The target is immunity protein Imm1.

Target sequence: MLKGAEAVFAKEHSGSPLLLASREAVDRMIDALMGGHPHGEMAKLTSLDRETLPSGEPDHEFLVGVDPDGKVGIVCFADAEASFVPKGVAVREEVTYMLLTYPRDFLESPEIPIDLVRRATKEFVHSGGLRPTCIEWQEEPY

Starting minibinder sequence: MLETEEATVALIKPDGSEINFVVKLDKKTGEVVKAWLENDDGLISLTLQTLRKILRKHPDATVIVIDENGKTRIMKPEDMVKIIRRR

Predicted starting complex, target first:
Amino acid sequence: MLKGAEAVFAKEHSGSPLLLASREAVDRMIDALMGGHPHGEMAKLTSLDRETLPSGEPDHEFLVGVDPDGKVGIVCFADAEASFVPKGVAVREEVTYMLLTYPRDFLESPEIPIDLVRRATKEFVHSGGLRPTCIEWQEEPY
Amino acid sequence: MLETEEATVALIKPDGSEINFVVKLDKKTGEVVKAWLENDDGLISLTLQTLRKILRKHPDATVIVIDENGKTRIMKPEDMVKIIRRR
């Protein structure tokens, strides 16, 4: 039985992350991001169903960002080897999303529709932390 | 058992602005095994992948590492990436 994922996207979550163990929990998290600041916020997700590094740290991260004004968002899957964003066809070639207080830049038109952000995030959580297959990925240049 | 020491890290960009981190270093290897972003509101946990991305985004910056004893090391961001644990 899968444990799910933890999500951090507000200051109070750093010590008390949100547990994502259901499709409804994922949708509530994304709705909360959509209702927050108007400037593209991100959540950092880590799966509880992956083994940690010897240090106890996660071996991966999954970033989920939304821009409610543009009705788009982004997902980013990363492990120790590489990081990946969608092969998007959105208008904006370069975008910045706020990972808490850090402006995270993304290149090469990576934005996708919000509905696909929801699907990818649900797949990440319910696959036990695998890179979602519903996304056509490209590797980040650096 | 992993023995670590805490260090502060300043990434100083050419325009003089800074990004500040706190890290845990493995005492045996000197590798970074845990990181936080330091800001006005306190410490925000970072994955090692996010730390690598931040360092790689600012290749022209100067990295200053100050250990628990106040000993200072100065390096390039690419050198700090090399000491982040991958396994």

All structures here are computed, and every verdict on binding is a prediction from a modelled interface, not a measurement.

What happens with serine in place of the binder's Thr47? Predicted affinity stays about level, and the starting design remains the running best. Both loop residues hydrogen-bond to the target's Glu61 and rest against it, and the variant adds a hydrogen bond from binder Ser45 to target Lys44. Threonine's methyl group seems dispensable when the hydroxyl stays.

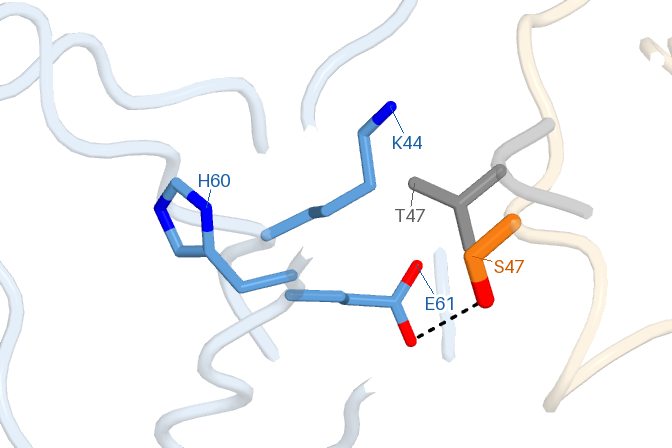
Serine (orange) in place of binder Thr47 (gray), with target Lys44, His60 and Glu61 in blue. Each close-up shows one of several predicted models, with close polar atoms joined by dashes; the text goes by what most predictions agree on, which may be fewer bonds.

What does asparagine in place of Thr50, in the binder's first helix, do? The modelled interaction gets much weaker. Threonine here also hydrogen-bonds to the target's Glu61. The variant has no reliable pose to inspect, but the longer amide may be unable to reproduce that bond's geometry.

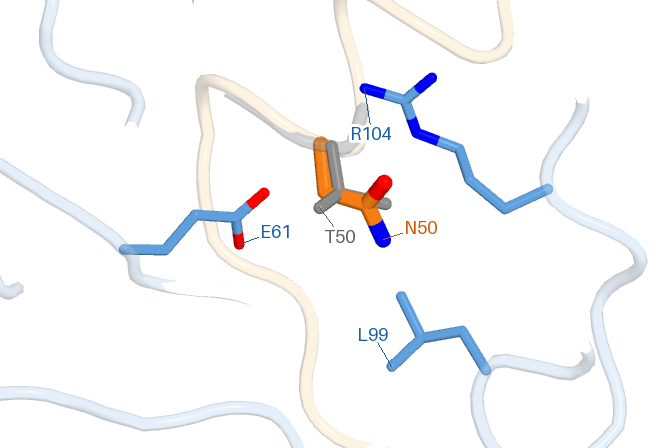
Asparagine in place of Thr50, overlaid on the earlier pose, with target Glu61, Leu99 and Arg104.

How does the binder fare with methionine in place of Asn39? Predicted affinity hardly moves, and the mutation is not kept. This loop position loses its hydrogen bond to the target's Thr101 but still lies against that residue, which suggests that the bond contributes little.

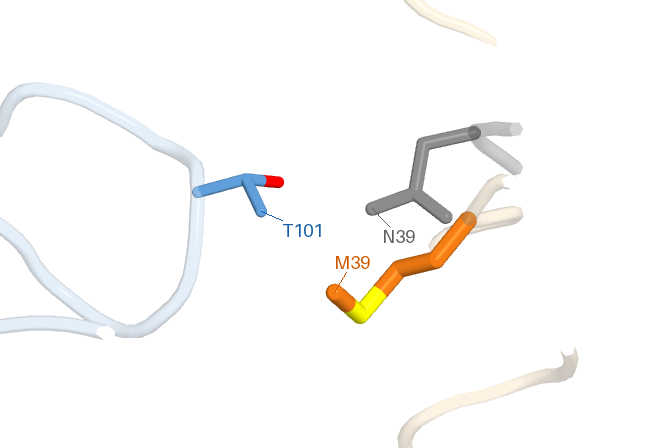
Methionine in place of Asn39, with target Thr101.

What about arginine in place of Lys53, in the binder's first helix? Predicted affinity falls. Lysine forms a salt bridge with the target's Glu140, hydrogen-bonds to its Ser83 and Tyr142 backbone, and lies against its Tyr142 and Arg104. The variant cannot be placed with confidence, but arginine's broader charged group may sit less comfortably beside the equally positive Arg104.

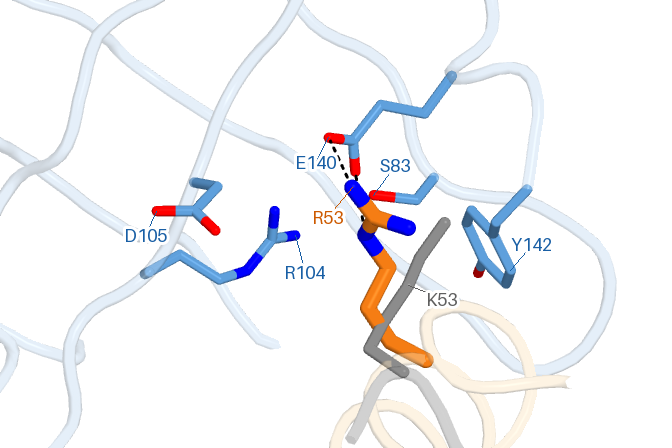
Arginine in place of Lys53, with target Ser83, Arg104, Glu140 and Tyr142.

What follows from glutamine in place of the binder's Ile54? The modelled interaction becomes far weaker, leaving the pose uncertain. Isoleucine reaches from the first helix to the target's Tyr102, and a polar amide is probably a poor substitute for hydrocarbon against that aromatic ring.

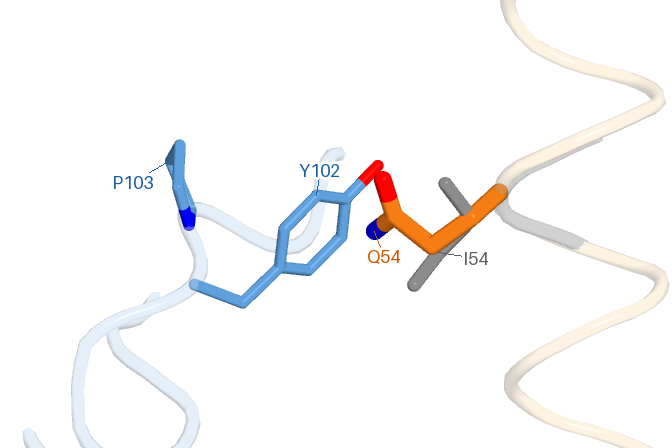
Glutamine in place of Ile54, overlaid on the earlier pose, with target Tyr102 and Pro103.

How does arginine in place of Lys34, on the binder's third strand, compare? Predicted affinity drops. Lysine lies along the target's Glu57 and forms a salt bridge with it. Arginine keeps the charge, so reach or shape may matter too, though no dependable pose shows how.

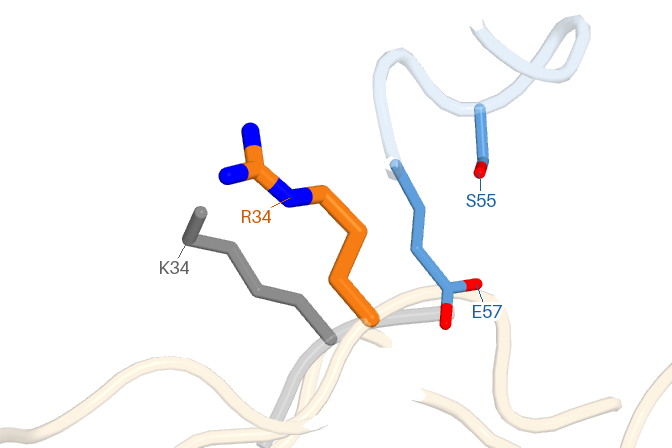
Arginine in place of Lys34, with target Ser55 and Glu57.

What is the effect of leucine in place of the binder's Ile54? The modelled interaction gets weaker, though less drastically than with glutamine. The new contacts are uncertain, but leucine is just as large and also nonpolar, so the fit against the target's Tyr102 seems to depend on where the side chain branches.

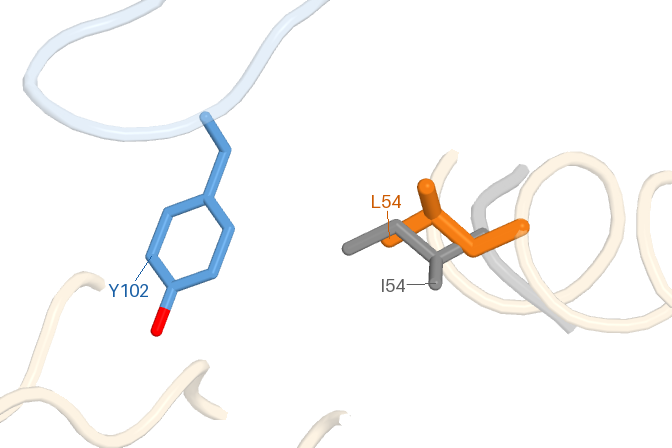
Leucine in place of Ile54, with target Tyr102.

What if the binder has arginine in place of Thr47? Predicted affinity falls sharply, and no convincing pose emerges. Arginine could in principle pair with the target's Glu61, but threonine and serine both reach that residue with a short hydroxyl side chain. There may be no room for a long one.

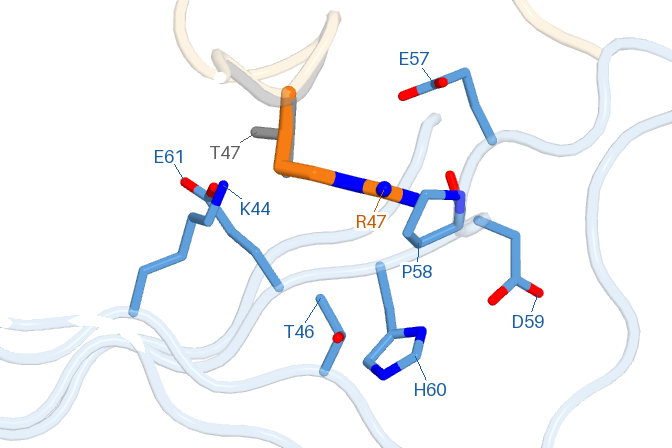
Arginine in place of Thr47, overlaid on the earlier pose, with target Lys44, Asp59, His60 and Glu61.

What comes of tyrosine in place of Val33, on the binder's third strand? The modelled interaction weakens. Valine only grazes the target's Ser55 and Glu57. The variant's placement is unresolved, but a large ring might crowd the target loop that carries them.

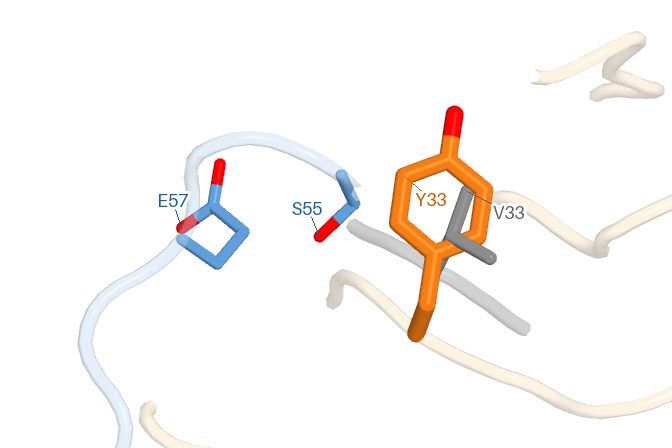
Tyrosine in place of Val33, with target Ser55 and Glu57.

And with phenylalanine in place of the binder's Val33? Predicted affinity drops steeply, again without a trustworthy pose. Both aromatic residues do worse than valine with its light touch on the target, which points to bulk as the problem. The contacts do not explain why phenylalanine costs more.

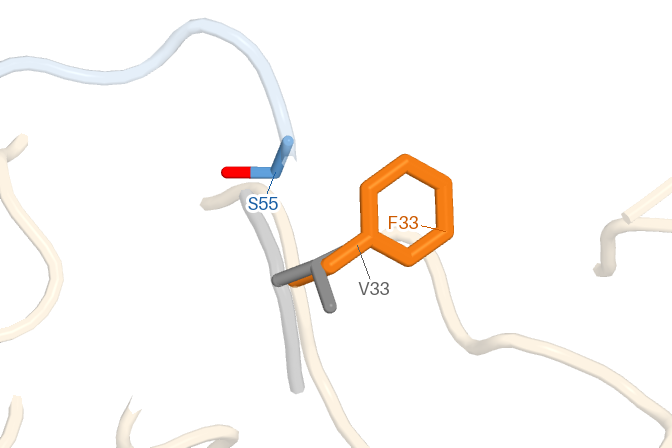
Phenylalanine in place of Val33, with target Ser55.

How does the binder respond to arginine in place of Ile44, on its fourth strand? The modelled interaction gets much weaker. Isoleucine rests against the target's Leu100, while arginine's contacts cannot be established. Its length may be unwelcome, as may its positive charge in the neighbourhood of the target's Lys44.

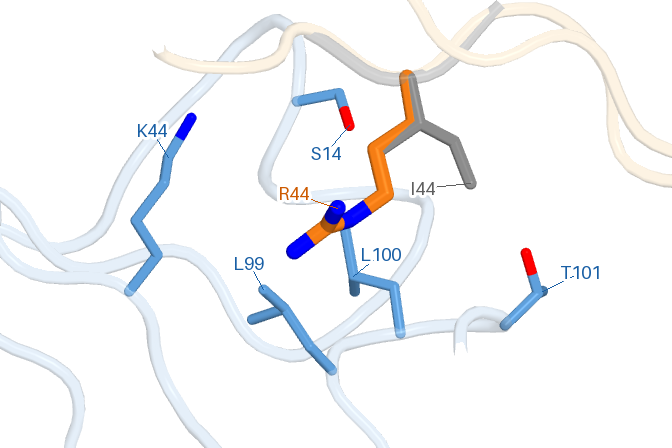
Arginine in place of binder Ile44, overlaid on the earlier pose, with target Lys44, Leu100 and Thr101.

What does lysine in place of the binder's Thr47 bring? Predicted affinity falls a long way, and the pose is in doubt. As with arginine, a long cation replaces the hydroxyl that bonds to the target's Glu61. Crowding and repulsion from the target's Lys44 are both plausible causes.

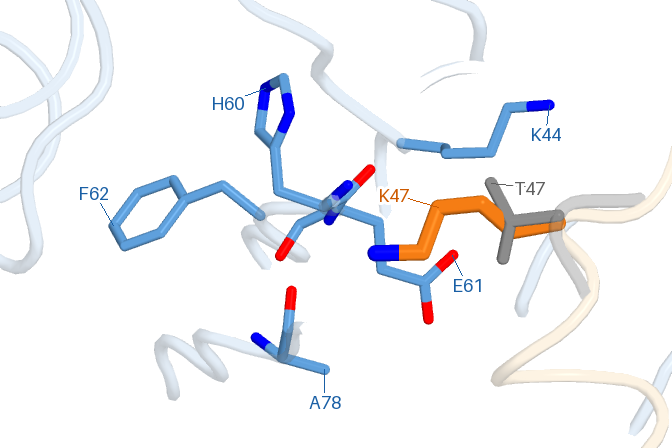
Lysine in place of Thr47, overlaid on the earlier pose, with target Lys44, His60 and Glu61.

What happens with tyrosine in place of Gln49, in the binder's first helix? The modelled interaction is weaker. Glutamine only skims the target from Ala78 to Ala82. A rigid ring may fit that surface less easily than a flexible amide, but there is no firm pose to confirm it.

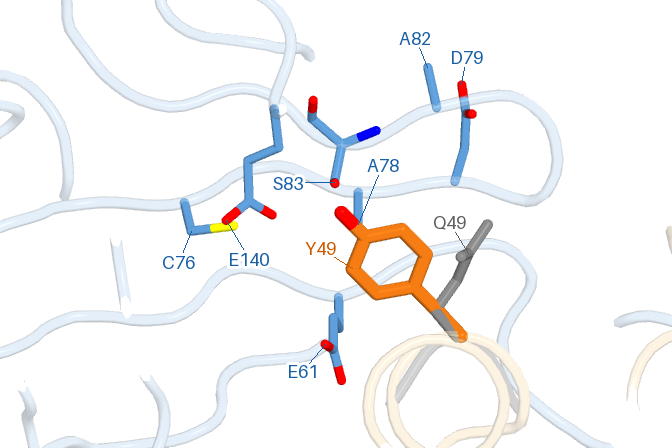
Tyrosine in place of Gln49, overlaid on the earlier pose, with target Ala78, Asp79 and Ala82.

How does tyrosine in place of His58, in a binder loop, fare? Predicted affinity falls heavily. Histidine makes only glancing contact with the target's Tyr102, and the variant cannot be positioned reliably. So slight a contact does not explain so large a loss.

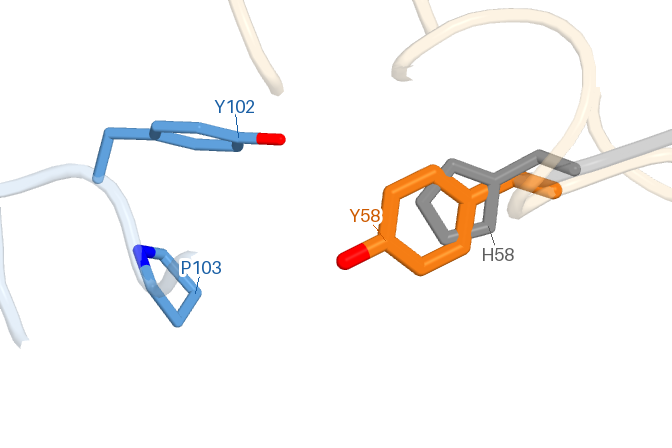
Tyrosine in place of His58, with target Tyr102 and Pro103.

What about leucine in place of Arg86, in a loop at the binder's C-terminal end? The modelled interaction gets much stronger, and this variant becomes the running best. Arginine scarcely reaches the target's Ala80, whereas leucine settles against it, probably a better match for alanine's nonpolar methyl group. Elsewhere, binder Val33, Ile44 and Thr47 gain contact with target Ser55, Thr101 and Lys44 respectively, while binder Asp41 stops resting against target Lys11. Some of the benefit may therefore come from a shift in how the whole binder sits.

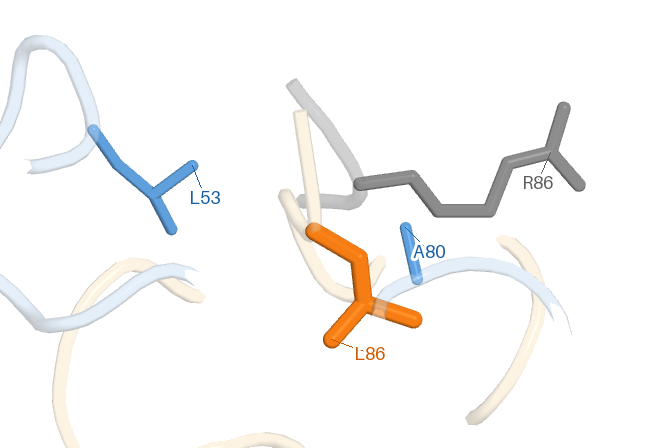
Leucine in place of Arg86, with target Leu53 and Ala80.

With Leu86 carried forward, what does glutamate in place of the binder's Ile44 do? Predicted affinity rises, and the running best now holds both mutations. Glutamate keeps isoleucine's contacts with the target's Leu100 and Thr101 and adds hydrogen bonds to the backbone and side chain of Thr101. Its carbon stem appears to preserve the packing while its carboxylate accepts hydrogen bonds, something arginine's side chain cannot do.

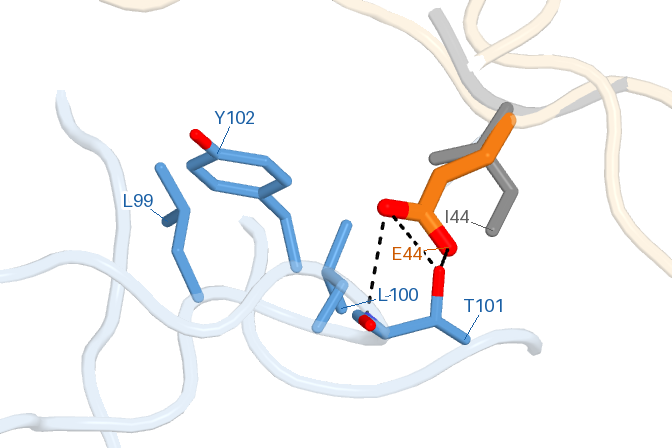
Glutamate in place of Ile44, with target Leu99, Leu100, Thr101 and Tyr102.

On that background, what follows from tyrosine in place of the binder's Lys53? The modelled interaction is about as strong as before, so lysine stays. Tyrosine gives up the salt bridge to the target's Glu140 but removes the like-charge pairing with its Arg104. It still lies against target Arg104 and Tyr142, now touches Tyr102, and hydrogen-bonds to the backbone of Asp105 instead of Tyr142. Binder Leu37 and Lys57 also gain contact with target Tyr102 and Asp105 respectively. The gains and losses seem to cancel.

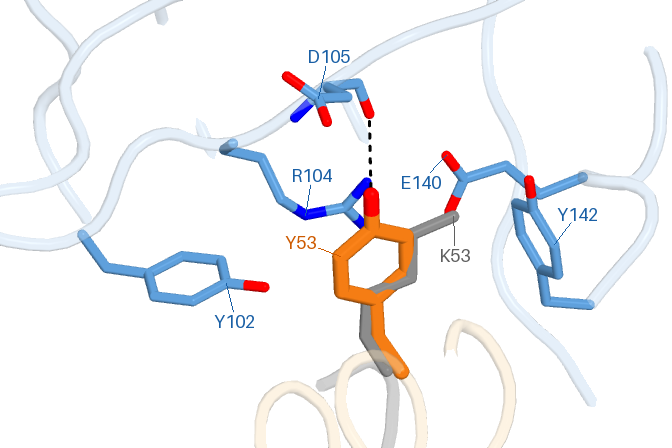
Tyrosine in place of Lys53, with target Tyr102, Arg104, Asp105, Glu140 and Tyr142.

What is the effect of arginine in place of the binder's Gln49? Predicted affinity falls sharply. In the running best, glutamine hydrogen-bonds to the backbone of the target's Asp59 and nestles against its His60, Ala78 and Asp79. Arginine keeps all of this, adding contact with Asp59 and a bond to the Asp79 backbone, while binder Glu44 loses its packing against target Thr101. That loss may contribute, but the contacts do not account for the size of the fall.

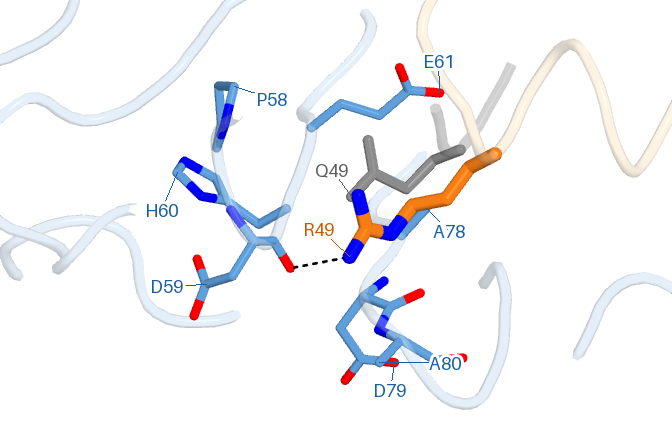
Arginine in place of Gln49, with target Asp59, His60, Ala78 and Asp79.

The best design overall has leucine in place of Arg86 and glutamate in place of Ile44, and its modelled interaction is much stronger than that of the starting design.

Final sequence: MLETEEATVALIKPDGSEINFVVKLDKKTGEVVKAWLENDDGLESLTLQTLRKILRKHPDATVIVIDENGKTRIMKPEDMVKIIRLR

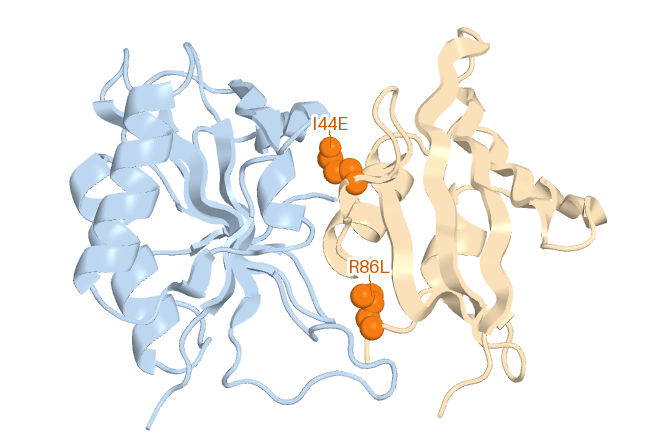
The final complex, with the target pale blue, the binder pale orange, and binder Glu44 and Leu86 as orange spheres.

Against Imm1, the predictions favor a nonpolar side chain such as leucine at binder position 86, facing target Ala80, and glutamate at binder position 44, where it can both pack against and hydrogen-bond to target Thr101. They favor short hydroxyl side chains toward target Glu61, with threonine or serine at binder position 47 and threonine at 50. Binder Ile54 suits target Tyr102, and binder Lys34 suits target Glu57, with even close chemical relatives lowering predicted affinity. Binder position 53 accepts lysine or tyrosine beside target Arg104 and Tyr142.

On the binder, the predictions disfavor long cations at 47, arginine at 34, 44, 49 or 53, amides at 50 or 54, aromatic rings at 33, and tyrosine at 49 or 58. Close fit appears to count for more than added bulk or a longer list of contacts.